Swapping side chains on a minibinder for dihydroneopterin aldolase

The starting design was a 69-residue helical minibinder set against a mostly helical patch of Haliscomenobacter 7,8-dihydroneopterin aldolase. All structures and binding effects here were computed, and none was measured.

Target sequence: MTTIALEGMQFFANHGYYEEEQATNTYFIVDVYVQIGDKSMREVTIADDLTGTVNYEMIYEICKIEMKKTTRLIETLAQRIYNRLKLQFPFATKIEVRLSKKNPPLAGVVDRAYVHIG

Starting binder: SALLAAYAFFLYQYGEFLERYQAALRAIESGDFGGLDPDDLEIYAVLARLYEKQGREYERRLAEEERAQ

Predicted complex (target, then binder):
Amino acid sequence: MTTIALEGMQFFANHGYYEEEQATNTYFIVDVYVQIGDKSMREVTIADDLTGTVNYEMIYEICKIEMKKTTRLIETLAQRIYNRLKLQFPFATKIEVRLSKKNPPLAGVVDRAYVHIG
Amino acid sequence: SALLAAYAFFLYQYGEFLERYQAALRAIESGDFGGLDPDDLEIYAVLARLYEKQGREYERRLAEEERAQ
């Protein structure tokens, strides 16, 4: 079993529950993890090439398009990304998506709030 | 060859993708947008370009393998 990941995808966007939040852009971080079985990993090793199995560019472009859609709940947005990745990599044994909002609007100093799906 | 086997697996995945893309296009032609997200076509177009790029790379590598024989 092998996990292939694209961590730290940064997007400048305006997702948020309140109108005030949506009026201002801030940074979001997307992390994606795709687990594949030994059969799929054997094909990667033989070809010396991952892109025929789990293409990082496809992961990034899916996330980019979904992150453009202003959304109230980051949970909803993360679920849409997860669903598209499941459709794109049906052979994956596990897919995980973490979507983090940097510097959430709270009384104290907090680095991020996130949802993790999968 | 091992490279040819990897290409076959890639083509299988690309074929599965094309079935989804063509189903989406048929839904649009019939006027049935009920199950379509407007961004589905944007994503499919981007993914199609990436599949085509990878396909050309496989073909280049296979041609190089043949010349080395």

The binder's second helix laid Ile43, Val46, Leu47 and Leu50 along the target's Met58, Glu61 and Ile65, with charged pairs at either end. Its first helix touched the target's Ile46, Leu87, Gln88 and Phe91. Each round changed the best binder so far, the working design, and was compared with it.

Round 1 was Asp39→Thr/Tyr44→Asp. Asp39 had formed a salt bridge with the target's Lys69, while Tyr44 only grazed its Leu87. With these swaps, the binder ended up binding better in the prediction, and both were kept. Thr39 rested on the target's Glu66 and Asp44 paired with its Arg84, though the binder's Asp37 lost its bridges. Acid beside arginine and a neutral residue beside glutamate plausibly suited the local charges, but neither swap was tested alone.

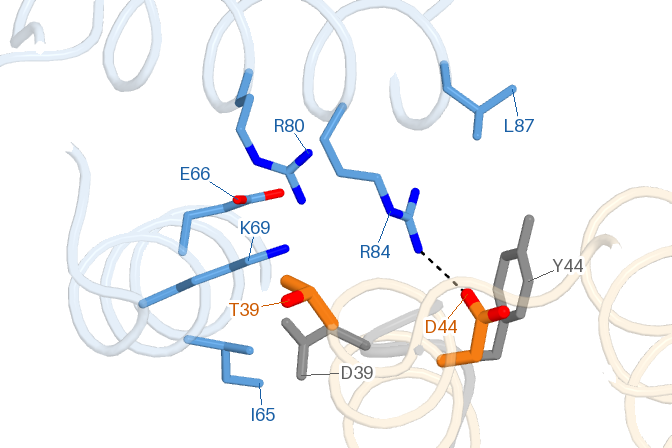
Asp39→Thr/Tyr44→Asp near the target's Glu66, Lys69 and Arg84, with old side chains gray, new ones orange and target residues blue. Only one of the repeated predictions is pictured each time, with dashes for its possible hydrogen bonds; only those that persist from model to model count as bonds in the text.

Round 2 was Ala6→Ser/Gly15→Ser/Tyr58→Met. Ala6 had brushed the target's Ala47, Tyr58 had brushed its Asp49 and Leu50, and Gly15 had no lasting contact. This variant was a keeper, predicted to bind better, and became the working design. Ser6 hydrogen-bonded to the target's Asp49, the new methionine packed against that same residue, and Ser15 stayed clear. A closer fit around that aspartate may explain the shared gain.

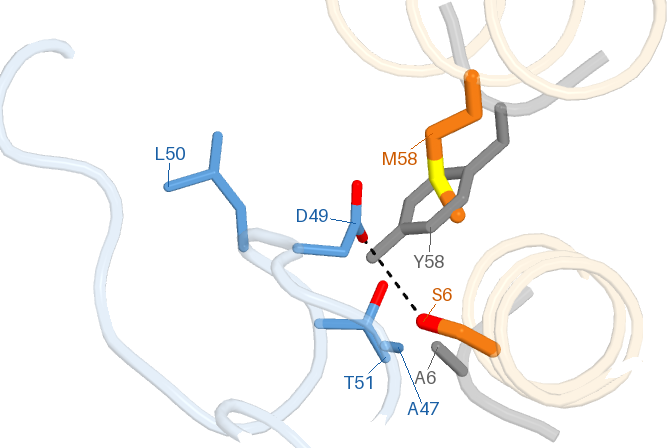
Ala6→Ser/Tyr58→Met beside the target's Ala47, Asp49 and Leu50.

Round 3 was Ala2→Pro, where the alanine had rested on the target's Ile46 and Ala47. Predicted binding stayed level, so the alanine remained. Proline touched the same residues, and was probably tolerated because a helix's first turn needs no backbone NH there.

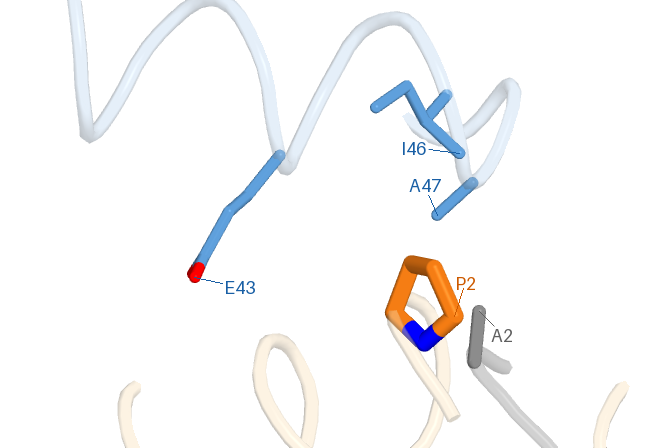
Ala2→Pro beside the target's Ile46 and Ala47.

Round 4 was Ile43→Glu. The isoleucine had nestled among the target's Ile62, Ile65, Glu66 and Arg84. The variant's modelled engagement faded sharply, and it was dropped. No reliable binding arrangement emerged, probably because a charge had been pushed against greasy side chains and next to another glutamate.

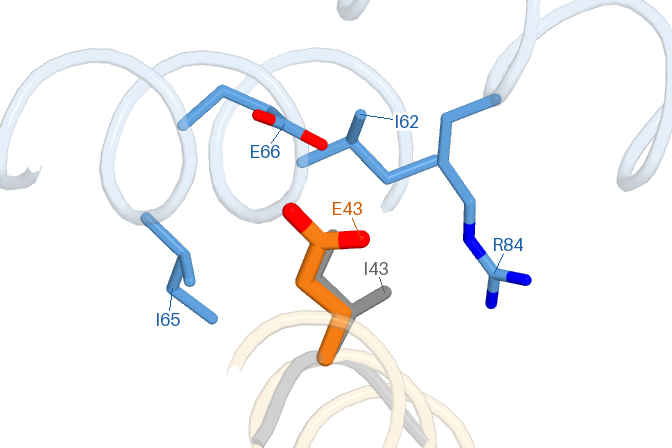
Ile43→Glu laid onto the earlier design's pose, among the target's Ile62, Ile65, Glu66 and Arg84.

Round 5 was Ala5→Arg, at a position with no regular target contact. The binder ended up with better predicted binding, and the swap was carried forward. Arg5 lay against the target's Asp49 and formed a salt bridge with it. The binder's Ser6 now bonded to that aspartate's backbone, and its Phe9 settled on the target's Asp49 and Leu50, while its Ala2 lost its packing. Arginine's reach and charge seem to have anchored the first helix.

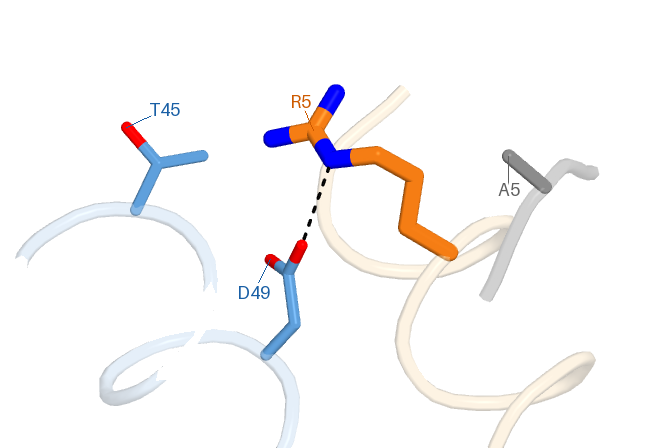
Ala5→Arg near the target's Thr45 and Asp49.

Round 6 was Asp44→Glu/Tyr51→Asp. Asp44 had paired with the target's Arg84, while Tyr51 had covered its Met58 and hydrogen-bonded to its Gln88. This one was a drop, predicted to bind far worse. Glu44 kept the bridge, but Asp51 hardly reached the methionine, and the binder shifted, losing contacts at the target's Asp49. The missing aromatic ring was the likelier cause.

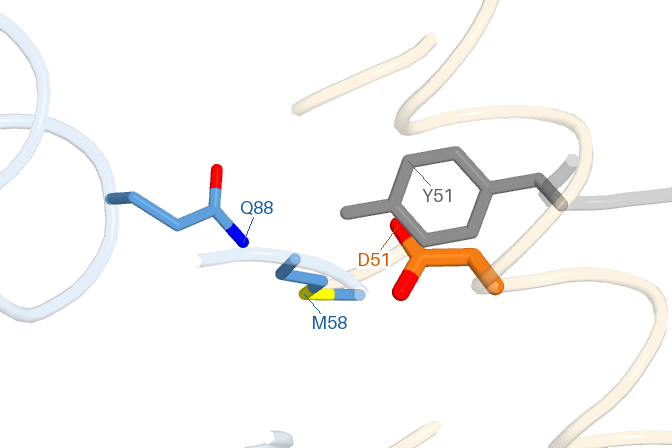
Tyr51→Asp beside the target's Met58 and Gln88.

Round 7 was Gln13→Arg/Leu47→His. Gln13 had hydrogen-bonded to the target's Thr53 and leaned on its Phe91, and Leu47 had sat on its Met58. Computed binding fell steeply, so neither swap was kept. Arg13 found no stable partner and the binder moved. His47 still touched the methionine and added a hydrogen bond to the target's Gln88, which apparently could not offset the losses.

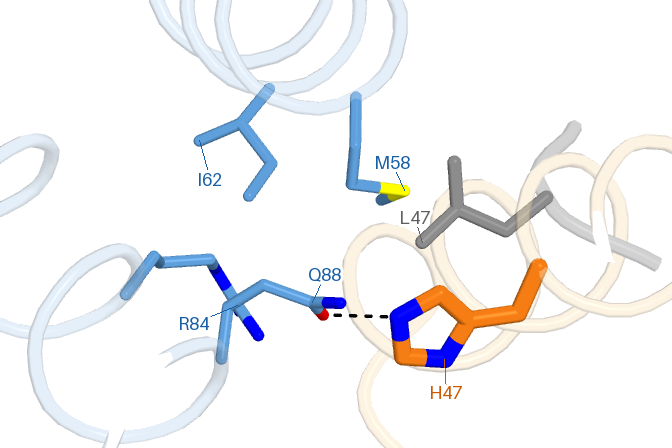
Leu47→His near the target's Met58 and Gln88.

Round 8 was Arg5→Lys/Gln54→Glu. Arg5 had bridged to the target's Asp49, and Gln54 had hydrogen-bonded to its Asn55 and Thr53 backbone. Engagement was predicted to fade, and the pair was discarded. Lys5 held no contact despite its charge, and Glu54 kept only the asparagine bond. Lysine's shorter reach and glutamate's lack of a hydrogen-bond donor could each have mattered.

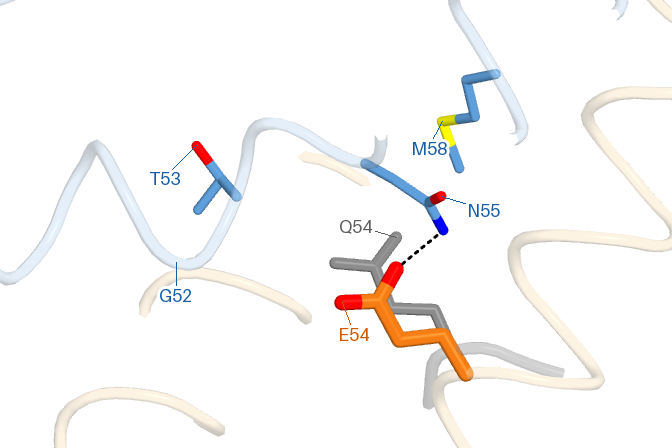
Gln54→Glu near the target's Thr53 and Asn55.

Round 9 was Ile43→Leu/Val46→Ile/Leu50→Ile. These residues had lined the target helix from Glu57 to Glu66, with Ile43 also touching the target's Arg84. The binder ended up far worse in the model, and the swaps were rejected. Leu43 traded the target's Glu66 for its Glu61 and Ile62, Ile46 lost the target's Ile65, and Ile50 lost its Glu61 as the binder repositioned. All stayed hydrophobic, which suggests that shape mattered too.

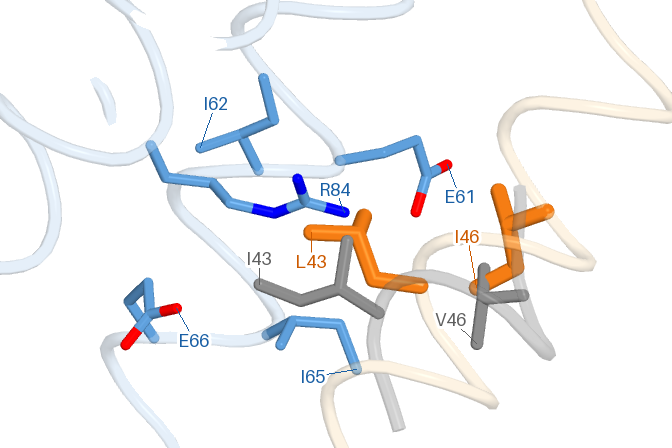
Ile43→Leu/Val46→Ile against the target's Glu61, Ile62 and Ile65.

Round 10 was Phe10→His/Asp40→Thr/Lys53→Arg. Phe10 had skimmed the target's Thr53, Asp40 had paired with its Arg84 close to its Glu66, and Lys53 had paired with its Glu57. The variant was a drop, with much weaker predicted binding. Arg53 preserved its bridge, His10 only skimmed the target's Thr51, and Thr40 lost contact as the binder shifted. Removing the acid may have cost more than easing its repulsion gained, though the swaps were not separated.

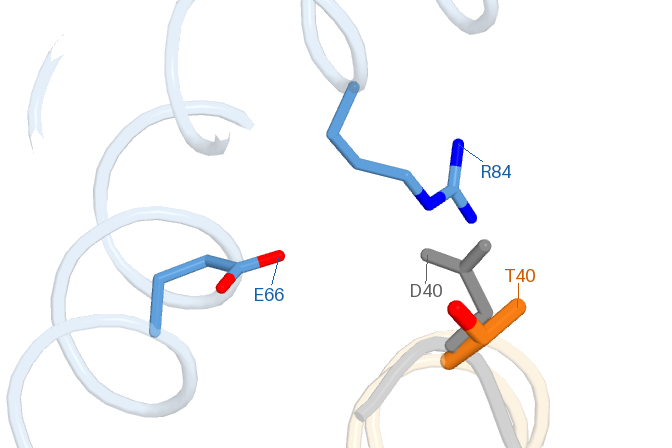
Asp40→Thr near the target's Glu66 and Arg84.

Round 11 was Arg5→Ala/Ser6→Ala/Ile43→Leu. Arg5 and Ser6 had held the target's Asp49, and Ile43 had touched its Ile65, Glu66 and Arg84. Modelled binding dropped heavily, and the working design stood. Neither alanine held the aspartate, the binder's Phe9 came away, and Leu43 repacked as in round 9. Losing the first helix's anchor probably contributed, leaving leucine's share unclear.

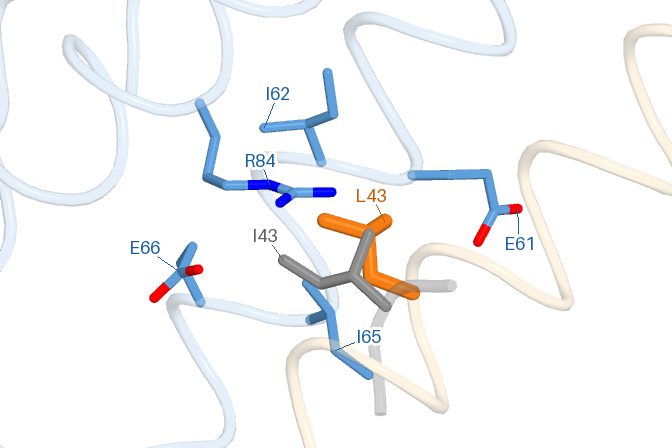
Ile43→Leu among the target's Glu61, Ile62, Ile65, Glu66 and Arg84.

Round 12 was Leu50→Ile alone, where the leucine had lain across the target's Glu57, Met58 and Glu61. Predicted engagement weakened, so leucine stayed. Isoleucine touched the same residues, and those contacts did not explain the result. Farther off, the binder's Arg5 left the target's Asp49 for its Glu43, so branching nearer the backbone may have subtly changed how the binder sat.

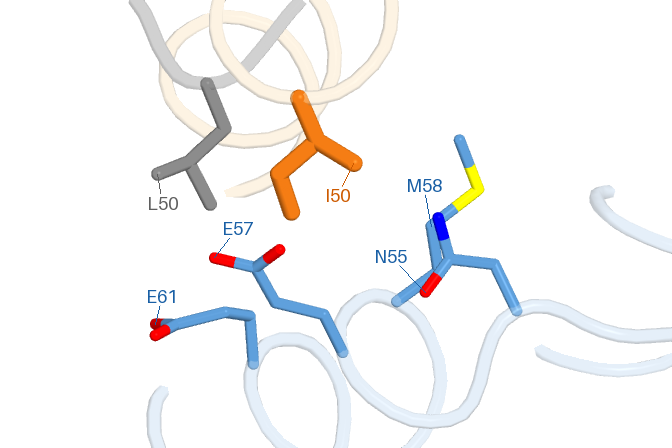
Leu50→Ile against the target's Glu57, Met58 and Glu61.

Round 13 was Arg5→Tyr, replacing the partner of the target's Asp49. The binder ended up binding worse in the prediction, and arginine was retained. Tyr5 made no lasting contact, the binder moved, and its Phe9 lost its packing. Bulk apparently could not substitute for a long, positively charged side chain.

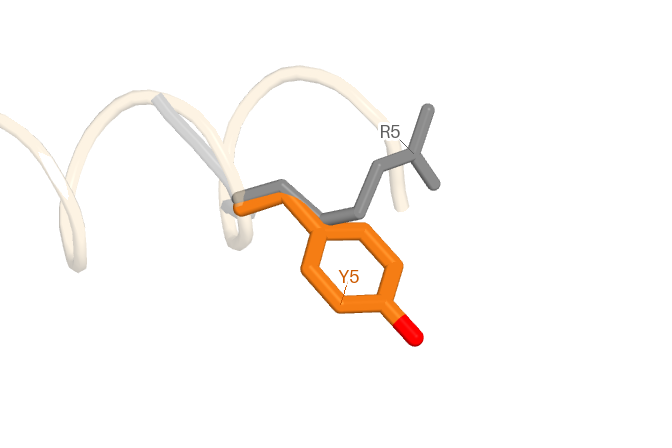
Arg5→Tyr, with the old binder laid onto the new pose and no target residue close enough to draw.

Round 14 was Phe9→Leu/Lys53→Arg. Phe9 had covered the target's Asp49 and Leu50, and Lys53 had bridged to its Glu57. This was a drop, computed to bind worse. Arg53 kept the bridge, but Leu9 moved to the target's Thr51, and the shifted binder lost its bonds to the target's Asp49. The broad ring had probably helped seat the first helix, although the arginine could not be ruled out.

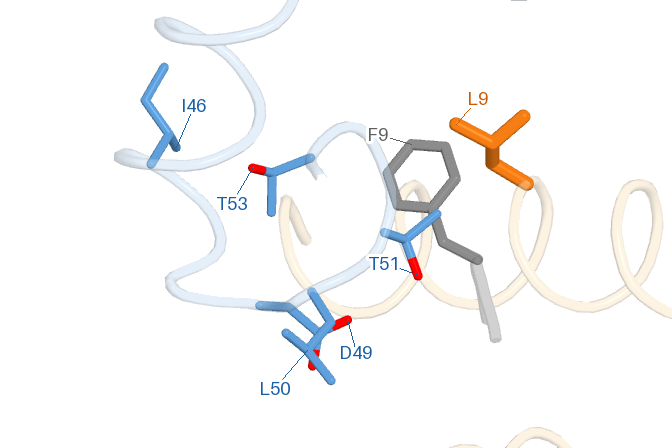
Phe9→Leu near the target's Asp49, Leu50 and Thr51.

Round 15 was Arg5→Leu/Leu47→Ser/Leu50→Val. Arg5 had held the target's Asp49, and both leucines had touched its Met58. Predicted binding fell a long way, and the set was discarded. Leu5 had no partner, Ser47 exchanged its packing for a hydrogen bond to the target's Gln88, and Val50 no longer reached the target's Glu61. The anchor and the hydrophobic center were likely weakened together.

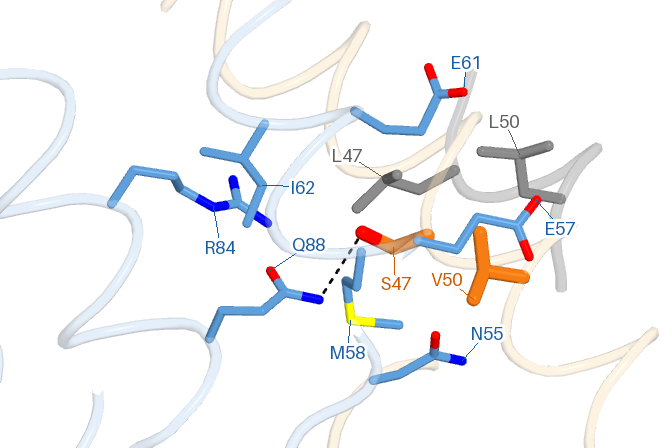
Leu47→Ser/Leu50→Val near the target's Met58, Glu61 and Gln88.

Round 16 was Ala2→Asn/Phe9→Trp/Leu50→Trp. Ala2 had grazed the target's Asp49, Phe9 had covered its Asp49 and Leu50, and the binder's Leu50 had spanned the target's Glu57, Met58 and Glu61. Computed engagement faded badly, and nothing was kept. The binder shifted, with Trp9 on the target's Glu43, Trp50 on its Asn55 and Met58, and Asn2 just brushing its Ile46. The larger rings may not have fitted the original spaces.

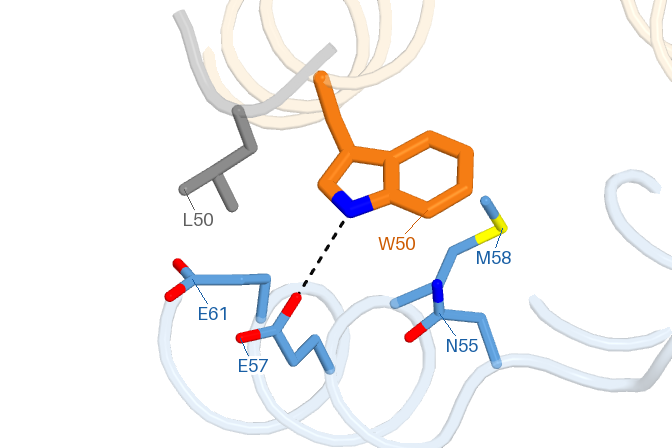
Leu50→Trp near the target's Asn55, Glu57, Met58 and Glu61.

Round 17 was Gln13→Asp/Arg20→Leu. Gln13 had touched the target's Thr53 and Phe91, while Arg20 had rested on its Leu87, near the like-charged Arg84. The binder ended up far worse by prediction, and both swaps were rejected. Neither new residue held a contact, and the binder moved. Both were shorter and perhaps could not span the gap.

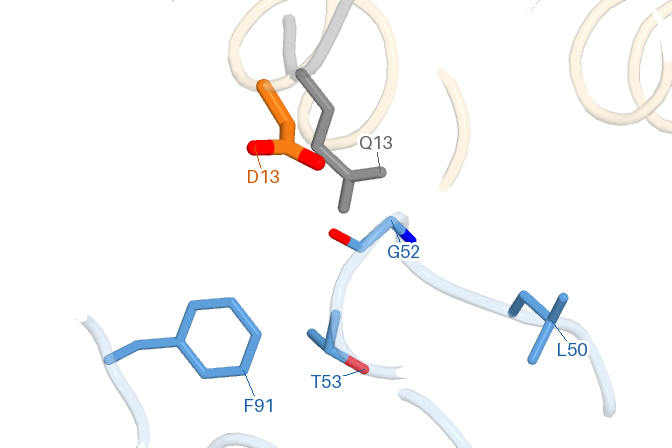
Gln13→Asp near the target's Thr53 and Phe91.

Round 18 was Glu42→Val/Ile43→Ser/Leu47→Arg. Glu42 had paired with the target's Lys68, Glu42 and Ile43 had both touched its Ile65, and Leu47 had sat on its Met58. The variant was a drop, predicted to bind far worse. The model could not place it with confidence. As in round 4, polar replacements in the hydrophobic center were the likely trouble, here alongside a lost charge pair.

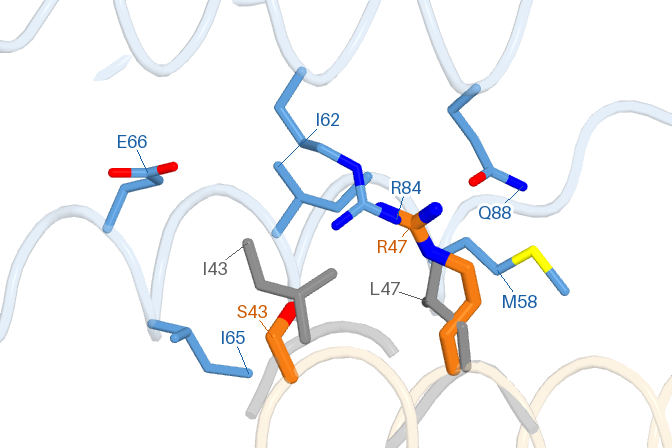
Ile43→Ser/Leu47→Arg laid onto the earlier design's pose, near the target's Met58, Ile62 and Ile65.

Round 19 was Arg5→Gln/Asp40→Glu/Val46→Gly. Arg5 and Asp40 had paired with the target's Asp49 and Arg84, respectively, and Val46 had packed against its Glu61 and Ile65. Predicted binding dropped sharply, leaving the working design unchanged. Glu40 kept its bridge, but Gln5 lost contact and Gly46 scarcely touched the target. Glycine probably left a gap and loosened the helix, adding to the loss of the anchor.

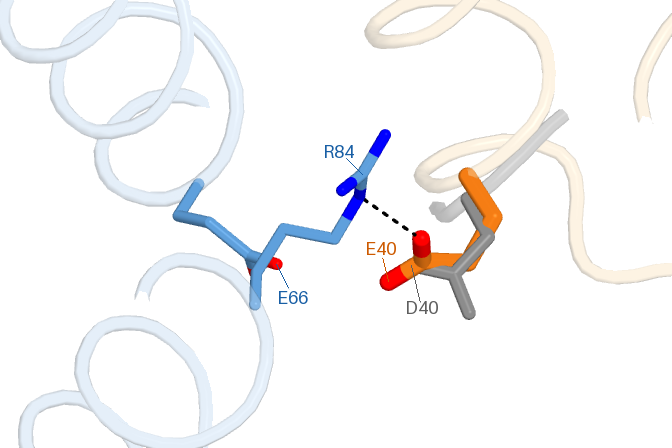
Asp40→Glu near the target's Glu66 and Arg84.

The best design overall came from round 5 and carried Ala5→Arg/Ala6→Ser/Gly15→Ser/Asp39→Thr/Tyr44→Asp/Tyr58→Met. It was predicted to bind far better than the start, with a confidently modelled interface.

Final binder: SALLRSYAFFLYQYSEFLERYQAALRAIESGDFGGLDPTDLEIDAVLARLYEKQGREMERRLAEEERAQ

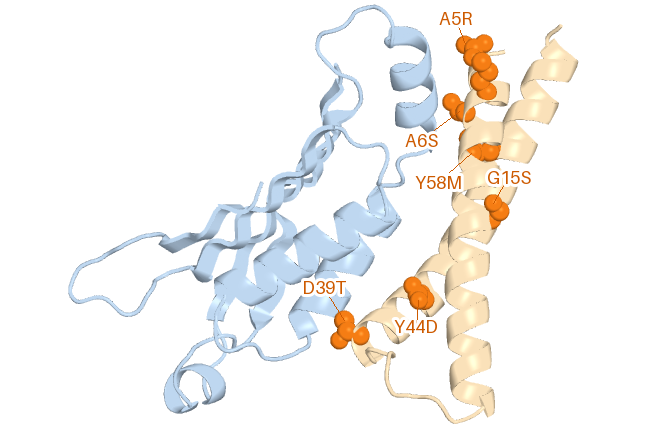
The whole final complex, with the target pale blue, the binder pale orange and side chains that differ from the start as orange spheres.

For this target, the predictions favored a closely fitted hydrophobic center: binder Ile43, Val46, Leu47, Leu50 and Tyr51 over the target surface around Met58 and Ile65. They also favored holding the target's Asp49 with binder Arg5, supported by a small hydroxyl at position 6 and a phenyl ring at 9. Around the edges, the preferred design had acids at binder positions 40 and 44 for the target's Arg84, an acid at 42 for its Lys68, a base at 53 for its Glu57, and glutamines at 13 and 54 hydrogen-bonding to its Thr53.

The predictions argued against polar, smaller or much bulkier residues in the center, and against assuming that similar side chains are interchangeable. The firmest evidence came from single swaps at binder positions 5, 43 and 50, while the other preferences rested on contacts and combined swaps.